Side-chain substitutions in a minibinder against a Spo0E-like protein

The binder covers a surface formed by two helical stretches and the loop between them on a Spo0E-like sporulation regulatory protein from Bacillales. This surface has an acidic side, a patch of leucine, isoleucine and methionine, and flanking arginines.

Target sequence: MLGFMCNGKEAEEMEYLLKRELEELLLDLTDDRLDGLIRHSMEERYKIIYKLYKRFASPKDIIKYVRKPSSKISKNKI

Starting binder, 90 residues: SRRRREREDRRLARVIKRNRAFIIGTLEPKAPVPPSSSASAKLARIREKARRFEDSEPSFEEVLDFRREMQELYDELEASQEELRRELQQ

The two are predicted to dock like this:
């Protein structure tokens, strides 16, 4: 686990940058031609960015960017 | 139509280029890939193609081929990870 500290202006900028990335990913993920590995990779990227975003965003914005997973879950292990 | 297909190809290529580091990171194994293995060779080709796609617009066929190659490697690596997981569980 890595941690870092931000002042208020840095936190505002982080929130903006992370929000922008989430919105770009959401737009790309609307393309039904994206499937398999590419879609899975982008959905994993969204999860990571959203986890970071939650550290900076207001509760209203956190709820706005909640995304339902669309990936299939393999059950062949247990 | 050709215009619609060209727009779709450009969008797909843009998405691949923007996310290539993450896609390649998803392909890389949690355990080492043997240097002379089929997976190692596929990964090297995919990395080289990803690099070339940054320098020029790929054709529709090149994009489809790249996508297929990445999916094949991903499936191969996932199967290898499943085998390793079973062996560790005994």
């Amino acid at each position: 686990m890595l941690g870092f500290m931000c002042n208020g202006k840095e936190a505002e900028e982080m929130e903006y940058l992370l929000k922008r990335e989430l919105e770009e990913l959401l737009l790309d993920l609307t393309d039904d031609r994206l499937d398999g590995l590419i879609r899975h990779s982008m959905e994993e990227r969204y999860k990571i960015i959203y986890k970071l975003y939650k550290r900076f965003a207001s509760p209203k914005d956190i709820i706005k960017y909640v995304r339902k997973p669309s990936s299939k879950i393999s059950k062949n292990k247990i | 139509s050709r215009r619609r297909r060209e727009r779709e190809d450009r969008r797909l290529a843009r998405v691949i280029k923007r996310n290539r580091a993450f896609i390649i990171g998803t392909l890389e194994p949690k355990a080492p890939v043997p240097p002379s293995s089929s997976a190692s060779a596929k990964l090297a080709r995919i990395r080289e193609k990803a690099r070339r796609f940054e320098d020029s617009e790929p054709s529709f066929e090149e994009v489809l081929d790249f996508r297929r190659e990445m999916q094949e490697l991903y499936d191969e690596l996932e199967a290898s990870q499943e085998e390793l997981r079973r062996e560790l569980q005994q």

All structures and outcomes here come from computer prediction, with nothing measured in an assay.

The target's acidic side includes Glu21, Glu24 and Asp28, and the loop runs through Asp31, Arg33, Leu34, Asp35 and Gly36. The next helix presents Leu37, Ile38, His40, Ser41, Met42, Glu44, Arg45 and Ile48. The binder meets this surface with its helices 1 and 3. Each round alters the binder and compares the variant with the current lead, initially the starting design.

1. What does Phe22Trp/Ile23Leu do in helix 1? Result: The pair is predicted to be damaging, and the starting design stays. Binder Phe22 lies against target Glu44, Arg45 and Ile48, while Ile23 meets target Leu37, Ile38 and Ser41. The variant cannot be placed reliably. A larger ring or a shifted branch could spoil the fit, but their effects cannot be separated.

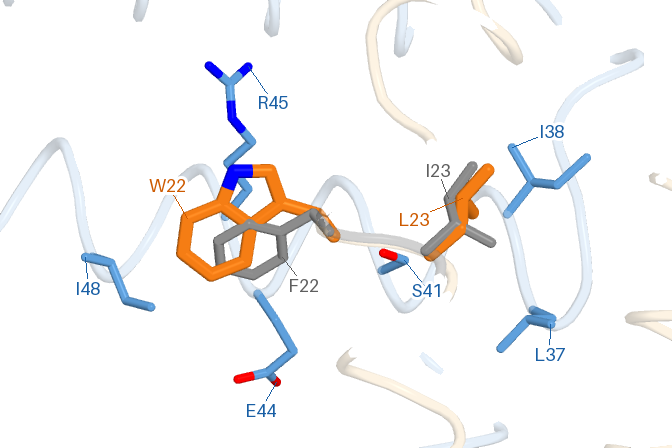
Phe22Trp/Ile23Leu near target Leu37, Ile38, Arg45 and Ile48, with old side chains gray, new ones orange and target residues blue. In every panel, a dashed line is a polar contact in that particular model; the text follows the consensus of the predictions, so the two can differ.

2. How does Val15Ile/Arg18Lys fare in the same helix? Result: It comes out ahead in the prediction and becomes the current lead. Binder Ile15 keeps valine's contacts with target Asp28, Leu34 and Met42, using a slightly larger side chain. Lys18 trades arginine's salt bridge to target Asp28 for bridges to Glu21 and Glu24, despite nearing the like-charged Arg45. Binder Arg11 now pairs with target Asp28. Better filling, better charge pairing or both may account for the gain.

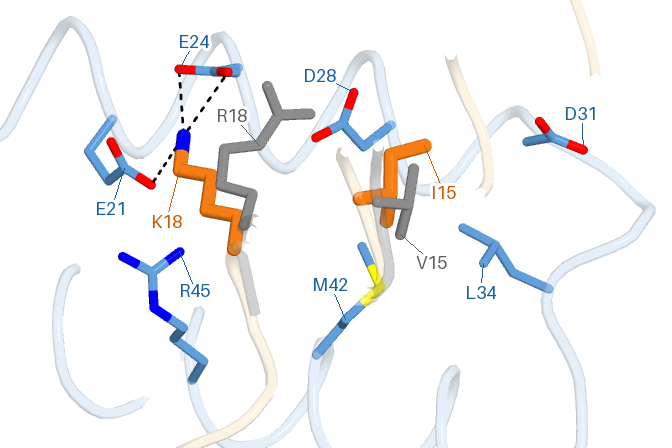
Val15Ile/Arg18Lys beside target Glu21, Glu24, Asp28, Leu34 and Met42.

3. What follows from Ile15Val/Lys18His? Result: The predicted effect is negative, so Ile15 and Lys18 stay. Valine touches the same target residues as isoleucine, but histidine offers only a hydrogen bond to target Glu21 in place of lysine's salt bridges. A shorter, mostly uncharged side chain plausibly suits these acids less well, though the smaller valine may contribute.

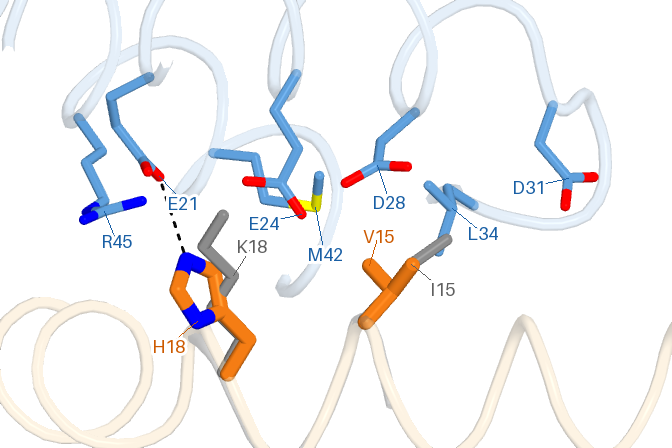
Ile15Val/Lys18His beside target Glu21, Glu24, Asp28 and Leu34.

4. What happens with Ile23Met alone? Result: This substitution is predicted to be advantageous and is carried forward. Methionine keeps contact with target Leu37 and Ile38 but leaves Ser41, and binder Asn19 takes over from Ile16 against target Ile38. A flexible, unbranched chain may let the helix settle differently, although the contacts give no clear explanation.

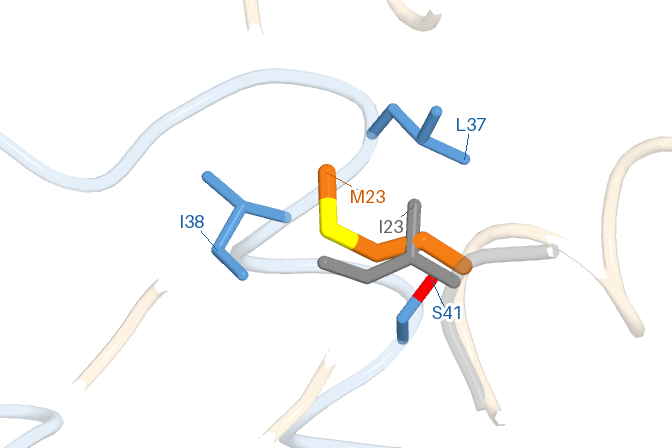
Ile23Met with target Leu37, Ile38 and Ser41.

5. How does Leu12Phe, earlier in helix 1, compare? Result: It falls behind in the prediction, and leucine stays. Binder Leu12 rests against target Arg33, whereas the ring reaches both Arg33 and Leu34. Binder Phe22 also gains contact with target Ser41 and Glu44. These added contacts do not explain the setback.

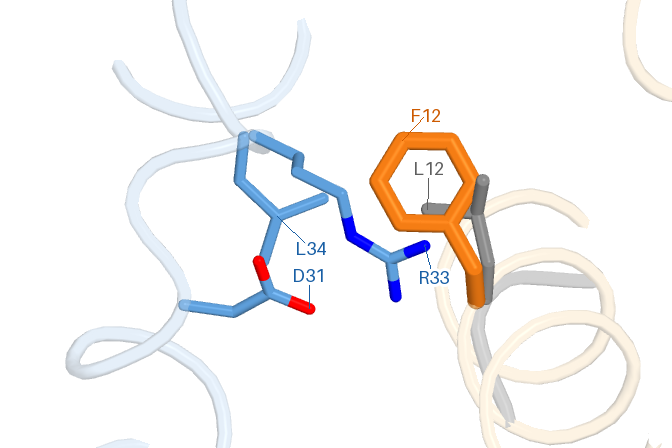
Leu12Phe beside target Asp31, Arg33 and Leu34.

6. What is the effect of Phe22Leu? Result: The change is predicted to be tolerated, with no clear gain, so Phe22 stays. Leucine preserves the ring's contacts with target Arg45 and Ile48 and adds Glu44. It apparently supplies enough nonpolar surface to cover the isoleucine and the carbon stems of the charged residues.

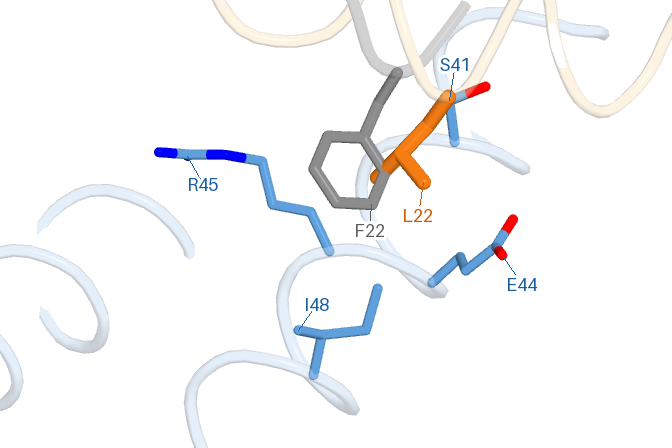
Phe22Leu facing target Ser41, Glu44, Arg45 and Ile48.

7. What does Lys18Phe do? Result: The predicted effect is strongly negative, and the current lead stands. Binder Lys18 forms salt bridges with target Glu21 and Glu24, while the phenylalanine variant has no dependable modelled position. An uncharged ring cannot pair with these acids, which suggests that positive charge matters here.

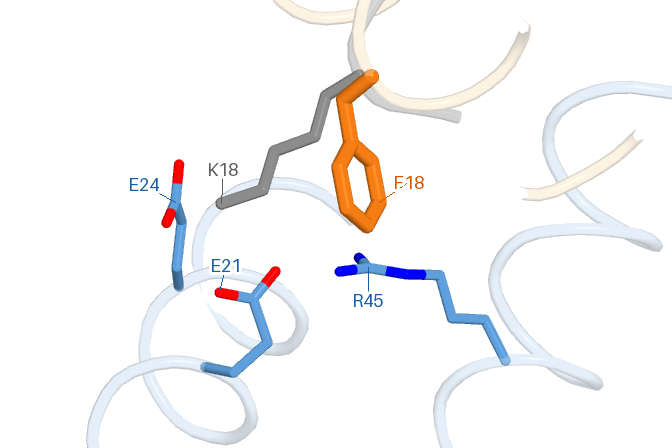
Lys18Phe, overlaid on the earlier pose, near target Glu21, Glu24 and Arg45.

8. How does the design respond to Met23Ala? Result: It comes out level in the prediction, and methionine is retained. Alanine still touches target Leu37 and its backbone hydrogen-bonds to Ser41, but it no longer reaches Ile38. Binder Leu12 gains contact with target Leu34, perhaps in compensation. A long side chain at 23 seems dispensable in this setting.

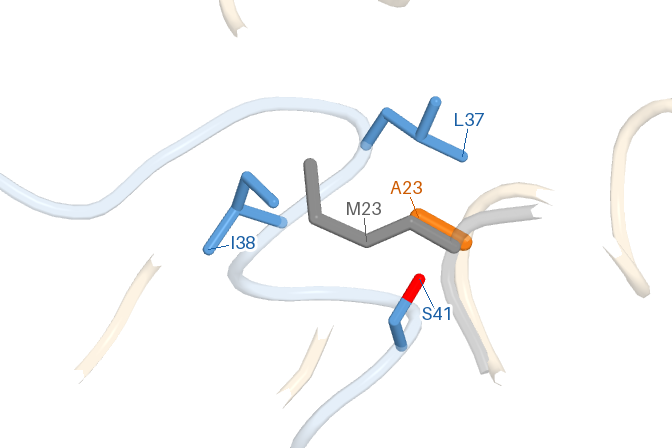
Met23Ala with target Leu37, Ile38 and Ser41.

9. Where does Leu12Asn leave the design? Result: It lands far behind in the prediction and is dropped. Asparagine gives up leucine's contact with target Arg33 and only grazes Asp31 and Leu34. Binder Glu8 and Arg67 also lose hydrogen bonds to target Arg33. A small polar side chain probably supports this loop poorly.

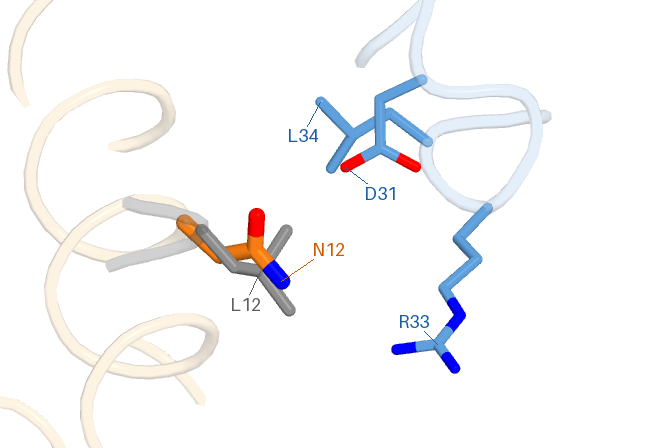
Leu12Asn beside target Asp31, Arg33 and Leu34.

10. What comes of Arg11Lys/Ile15Trp/Asn19Lys/Arg67Met, spanning helices 1 and 3? Result: The set is predicted to be severely damaging and is discarded. In the current lead, binder Arg11 pairs with target Asp28 and Asp31, and Arg67 with target Asp35. Ile15 and Asn19 cover the target's nonpolar Leu34, Ile38 and Met42. The variant finds no reliable placement. Forcing bulk and charge into that patch is a plausible cause, but no substitution is isolated.

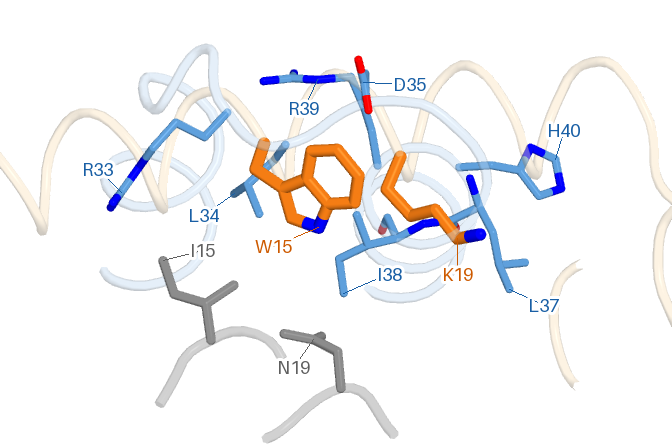
Ile15Trp and Asn19Lys, overlaid on the earlier pose, with target Arg33, Leu34, Leu37 and Ile38.

11. What about Arg11Tyr/Leu12Phe/Thr26Ile/Phe60Pro? Result: The predicted effect is positive, and all four enter the current lead. Binder Tyr11 replaces arginine's salt bridges by leaning on and hydrogen-bonding to target Asp28, and it removes a positive charge near target Arg33. Phe12 spans target Arg33 and Leu34. Ile26 exchanges threonine's hydrogen bond to target Ser41 for close contact with His40 and Ser41, while keeping Leu37. Position 60 has no lasting target contact before or after. Credit belongs to the group, and since Leu12Phe alone fell behind, its value may depend on its neighbours.

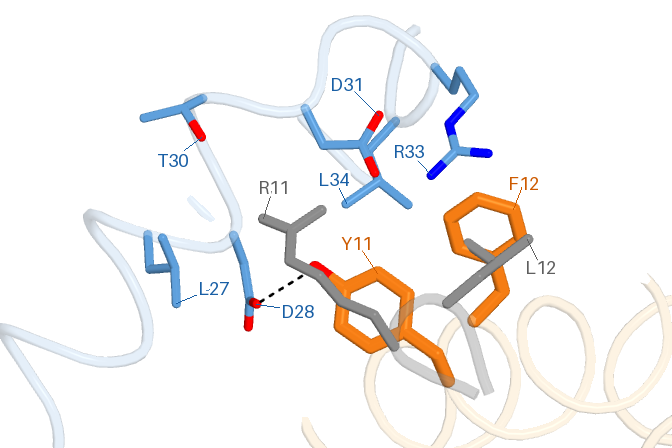
Arg11Tyr and Leu12Phe near target Asp28, Asp31, Arg33 and Leu34.

12. How does Leu27Met fare in helix 1? Result: It is predicted to be damaging, so the binder keeps Leu27. Both side chains meet target Leu37, but with methionine, binder Tyr74 loses contact with target Gly36. Leucine's branched shape may better support the place where both binder helices meet the target.

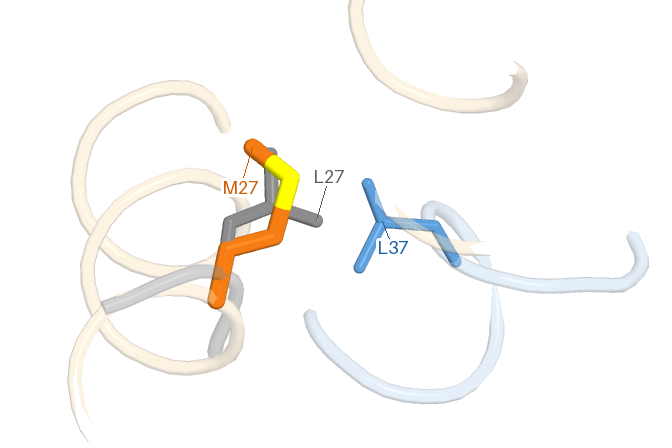
Leu27Met against target Leu37.

13. What does Tyr11Arg/Met23Ala do? Result: The pair comes out far behind in the prediction, and neither is kept. Binder Arg11 regains salt bridges to target Asp28 and Asp31 but again sits near Arg33. Ala23 keeps only target Leu37 of methionine's partners, and binder Ile15 loses target Ile38 and Met42. Alanine was tolerated earlier, which casts suspicion on the arginine, but the surrounding design has changed and the substitutions may interact.

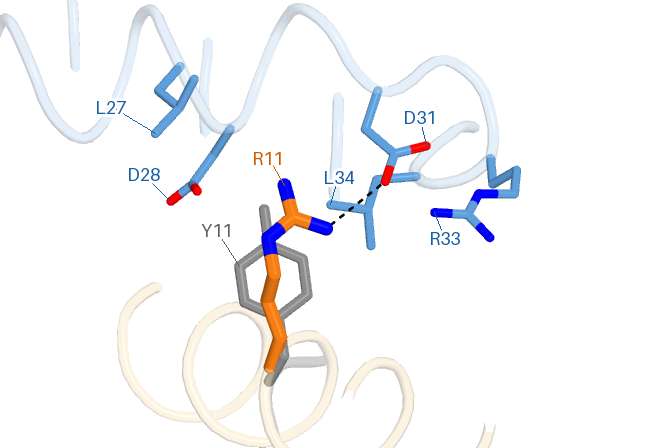
Tyr11Arg with target Asp28, Asp31 and Arg33.

14. What is the outcome of Phe22Met? Result: The predicted effect is sharply negative, and phenylalanine remains. The ring covers target Ser41, Glu44, Arg45 and Ile48, whereas the methionine variant cannot be positioned with confidence. Since leucine was tolerated in an earlier lead, this site may need a broad, fairly firm nonpolar shape that a slender, flexible chain lacks.

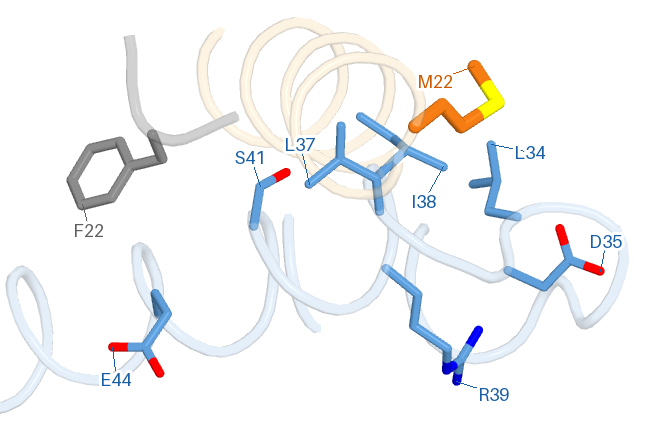
Phe22Met, overlaid on the earlier pose, with target Leu37, Ile38, Ser41 and Glu44.

15. How does Phe12Tyr/Ile15Thr/Phe22Ile/Arg67Phe compare? Result: It is predicted to be highly damaging, leaving the current lead unchanged. The substitutions alter binder Phe12 at the target's loop, Ile15 over target Ile38 and Met42, Phe22 over target Ile48, and Arg67 at target Asp35. No trustworthy arrangement of the complex emerges. Added polarity at 15 and a different shape at 22 are both suspects, but neither can be singled out.

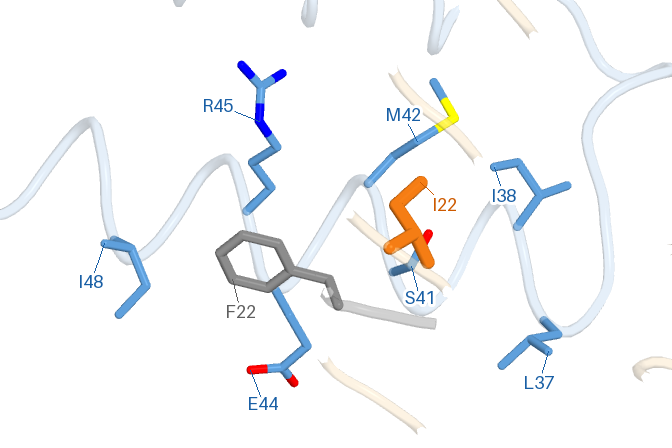
Phe22Ile, overlaid on the earlier pose, near target Ser41, Glu44, Arg45 and Ile48.

16. What happens with Ile26Phe? Result: The predicted effect is neutral, and isoleucine stays. The ring keeps contact with target Leu37, His40 and Ser41 and extends to Glu44. Meanwhile binder Tyr74 loses target Gly36 and swaps its hydrogen bond to His40 for a simple touch. There seems to be room for a ring, with gains and losses perhaps cancelling.

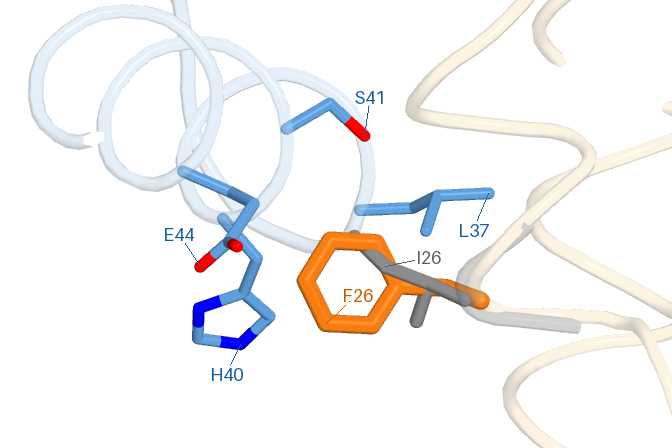
Ile26Phe facing target Leu37, His40, Ser41 and Glu44.

17. What does Arg67Ala do in helix 3? Result: It moves ahead in the prediction and becomes the current lead. Binder Arg67 forms a salt bridge and a hydrogen bond with target Asp35, while alanine makes no persistent contact. The contacts alone do not explain the gain. An exposed salt bridge may simply be worth less than the cost of holding a long, charged side chain in place.

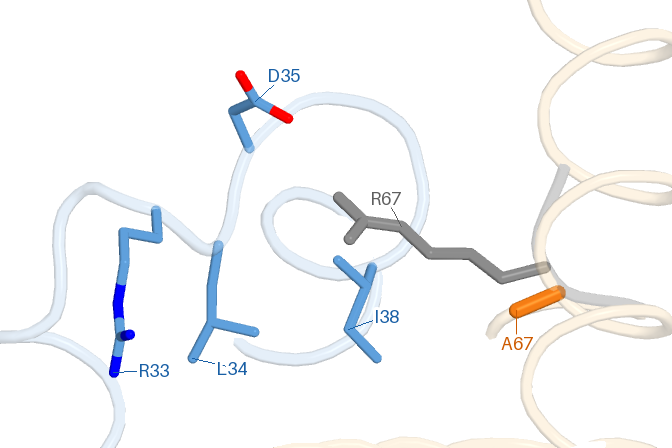
Arg67Ala near target Arg33, Leu34, Asp35 and Ile38.

18. How does Ile16Val fare in helix 1? Result: It is predicted to be tolerated without benefit, so Ile16 stays. Both side chains only brush target Ile38. Removing a carbon probably matters little at such a marginal contact.

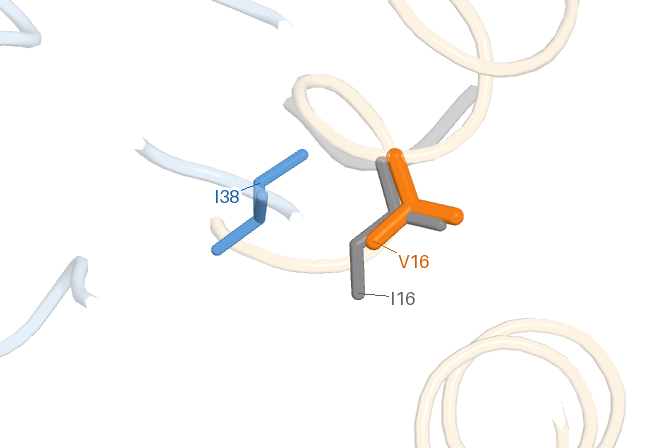
Ile16Val beside target Ile38.

The best design overall is the lead from round 17, which carries Arg11Tyr/Leu12Phe/Val15Ile/Arg18Lys/Ile23Met/Thr26Ile/Phe60Pro/Arg67Ala. It comes out far ahead of the start in the prediction, with a confidently modelled interface.

Final binder: SRRRREREDRYFARIIKKNRAFMIGILEPKAPVPPSSSASAKLARIREKARRFEDSEPSPEEVLDFAREMQELYDELEASQEELRRELQQ

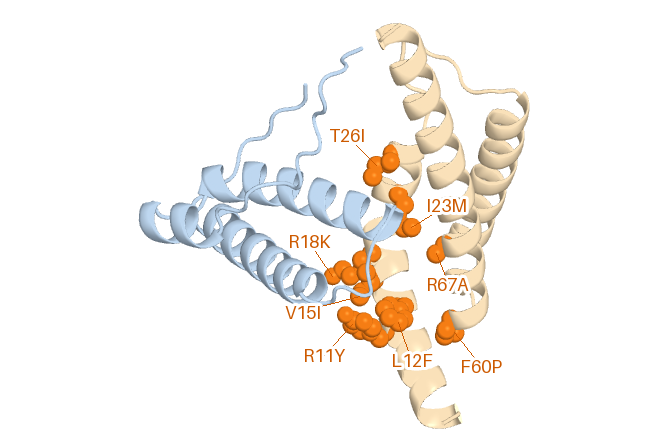
The whole final complex, with the target pale blue, the binder pale orange and side chains that differ from the start as orange spheres.

Against this target, the predictions favor a mostly nonpolar face on binder helix 1, edged with positive charge. Ile15 covers target Leu34, Ile38 and Met42, helped by Asn19. Phe22 lies over target Arg45 and Ile48, with leucine the only tolerated alternative seen. Met23, Ile26 and Leu27 gather around target Leu37, supported by Gln71 and Tyr74 from helix 3. Position 26 also accepts a ring, and 23 accepts alanine in one setting.

At the acidic side, the predictions favor lysine at binder position 18, facing target Glu21 and Glu24, while binder Arg14 pairs with target Glu24 and Asp28. By the loop, Tyr11 finally hydrogen-bonds to target Asp31 and Phe12 covers target Arg33 and Leu34, although these two improve the prediction only as part of a group. At 67, alanine is preferred to a salt-bridging arginine.

The predictions argue against asparagine at binder position 12, an uncharged ring at 18, and methionine at 22 or 27. Bulky or polar residues at 15 also look risky, though they were tried only alongside other substitutions.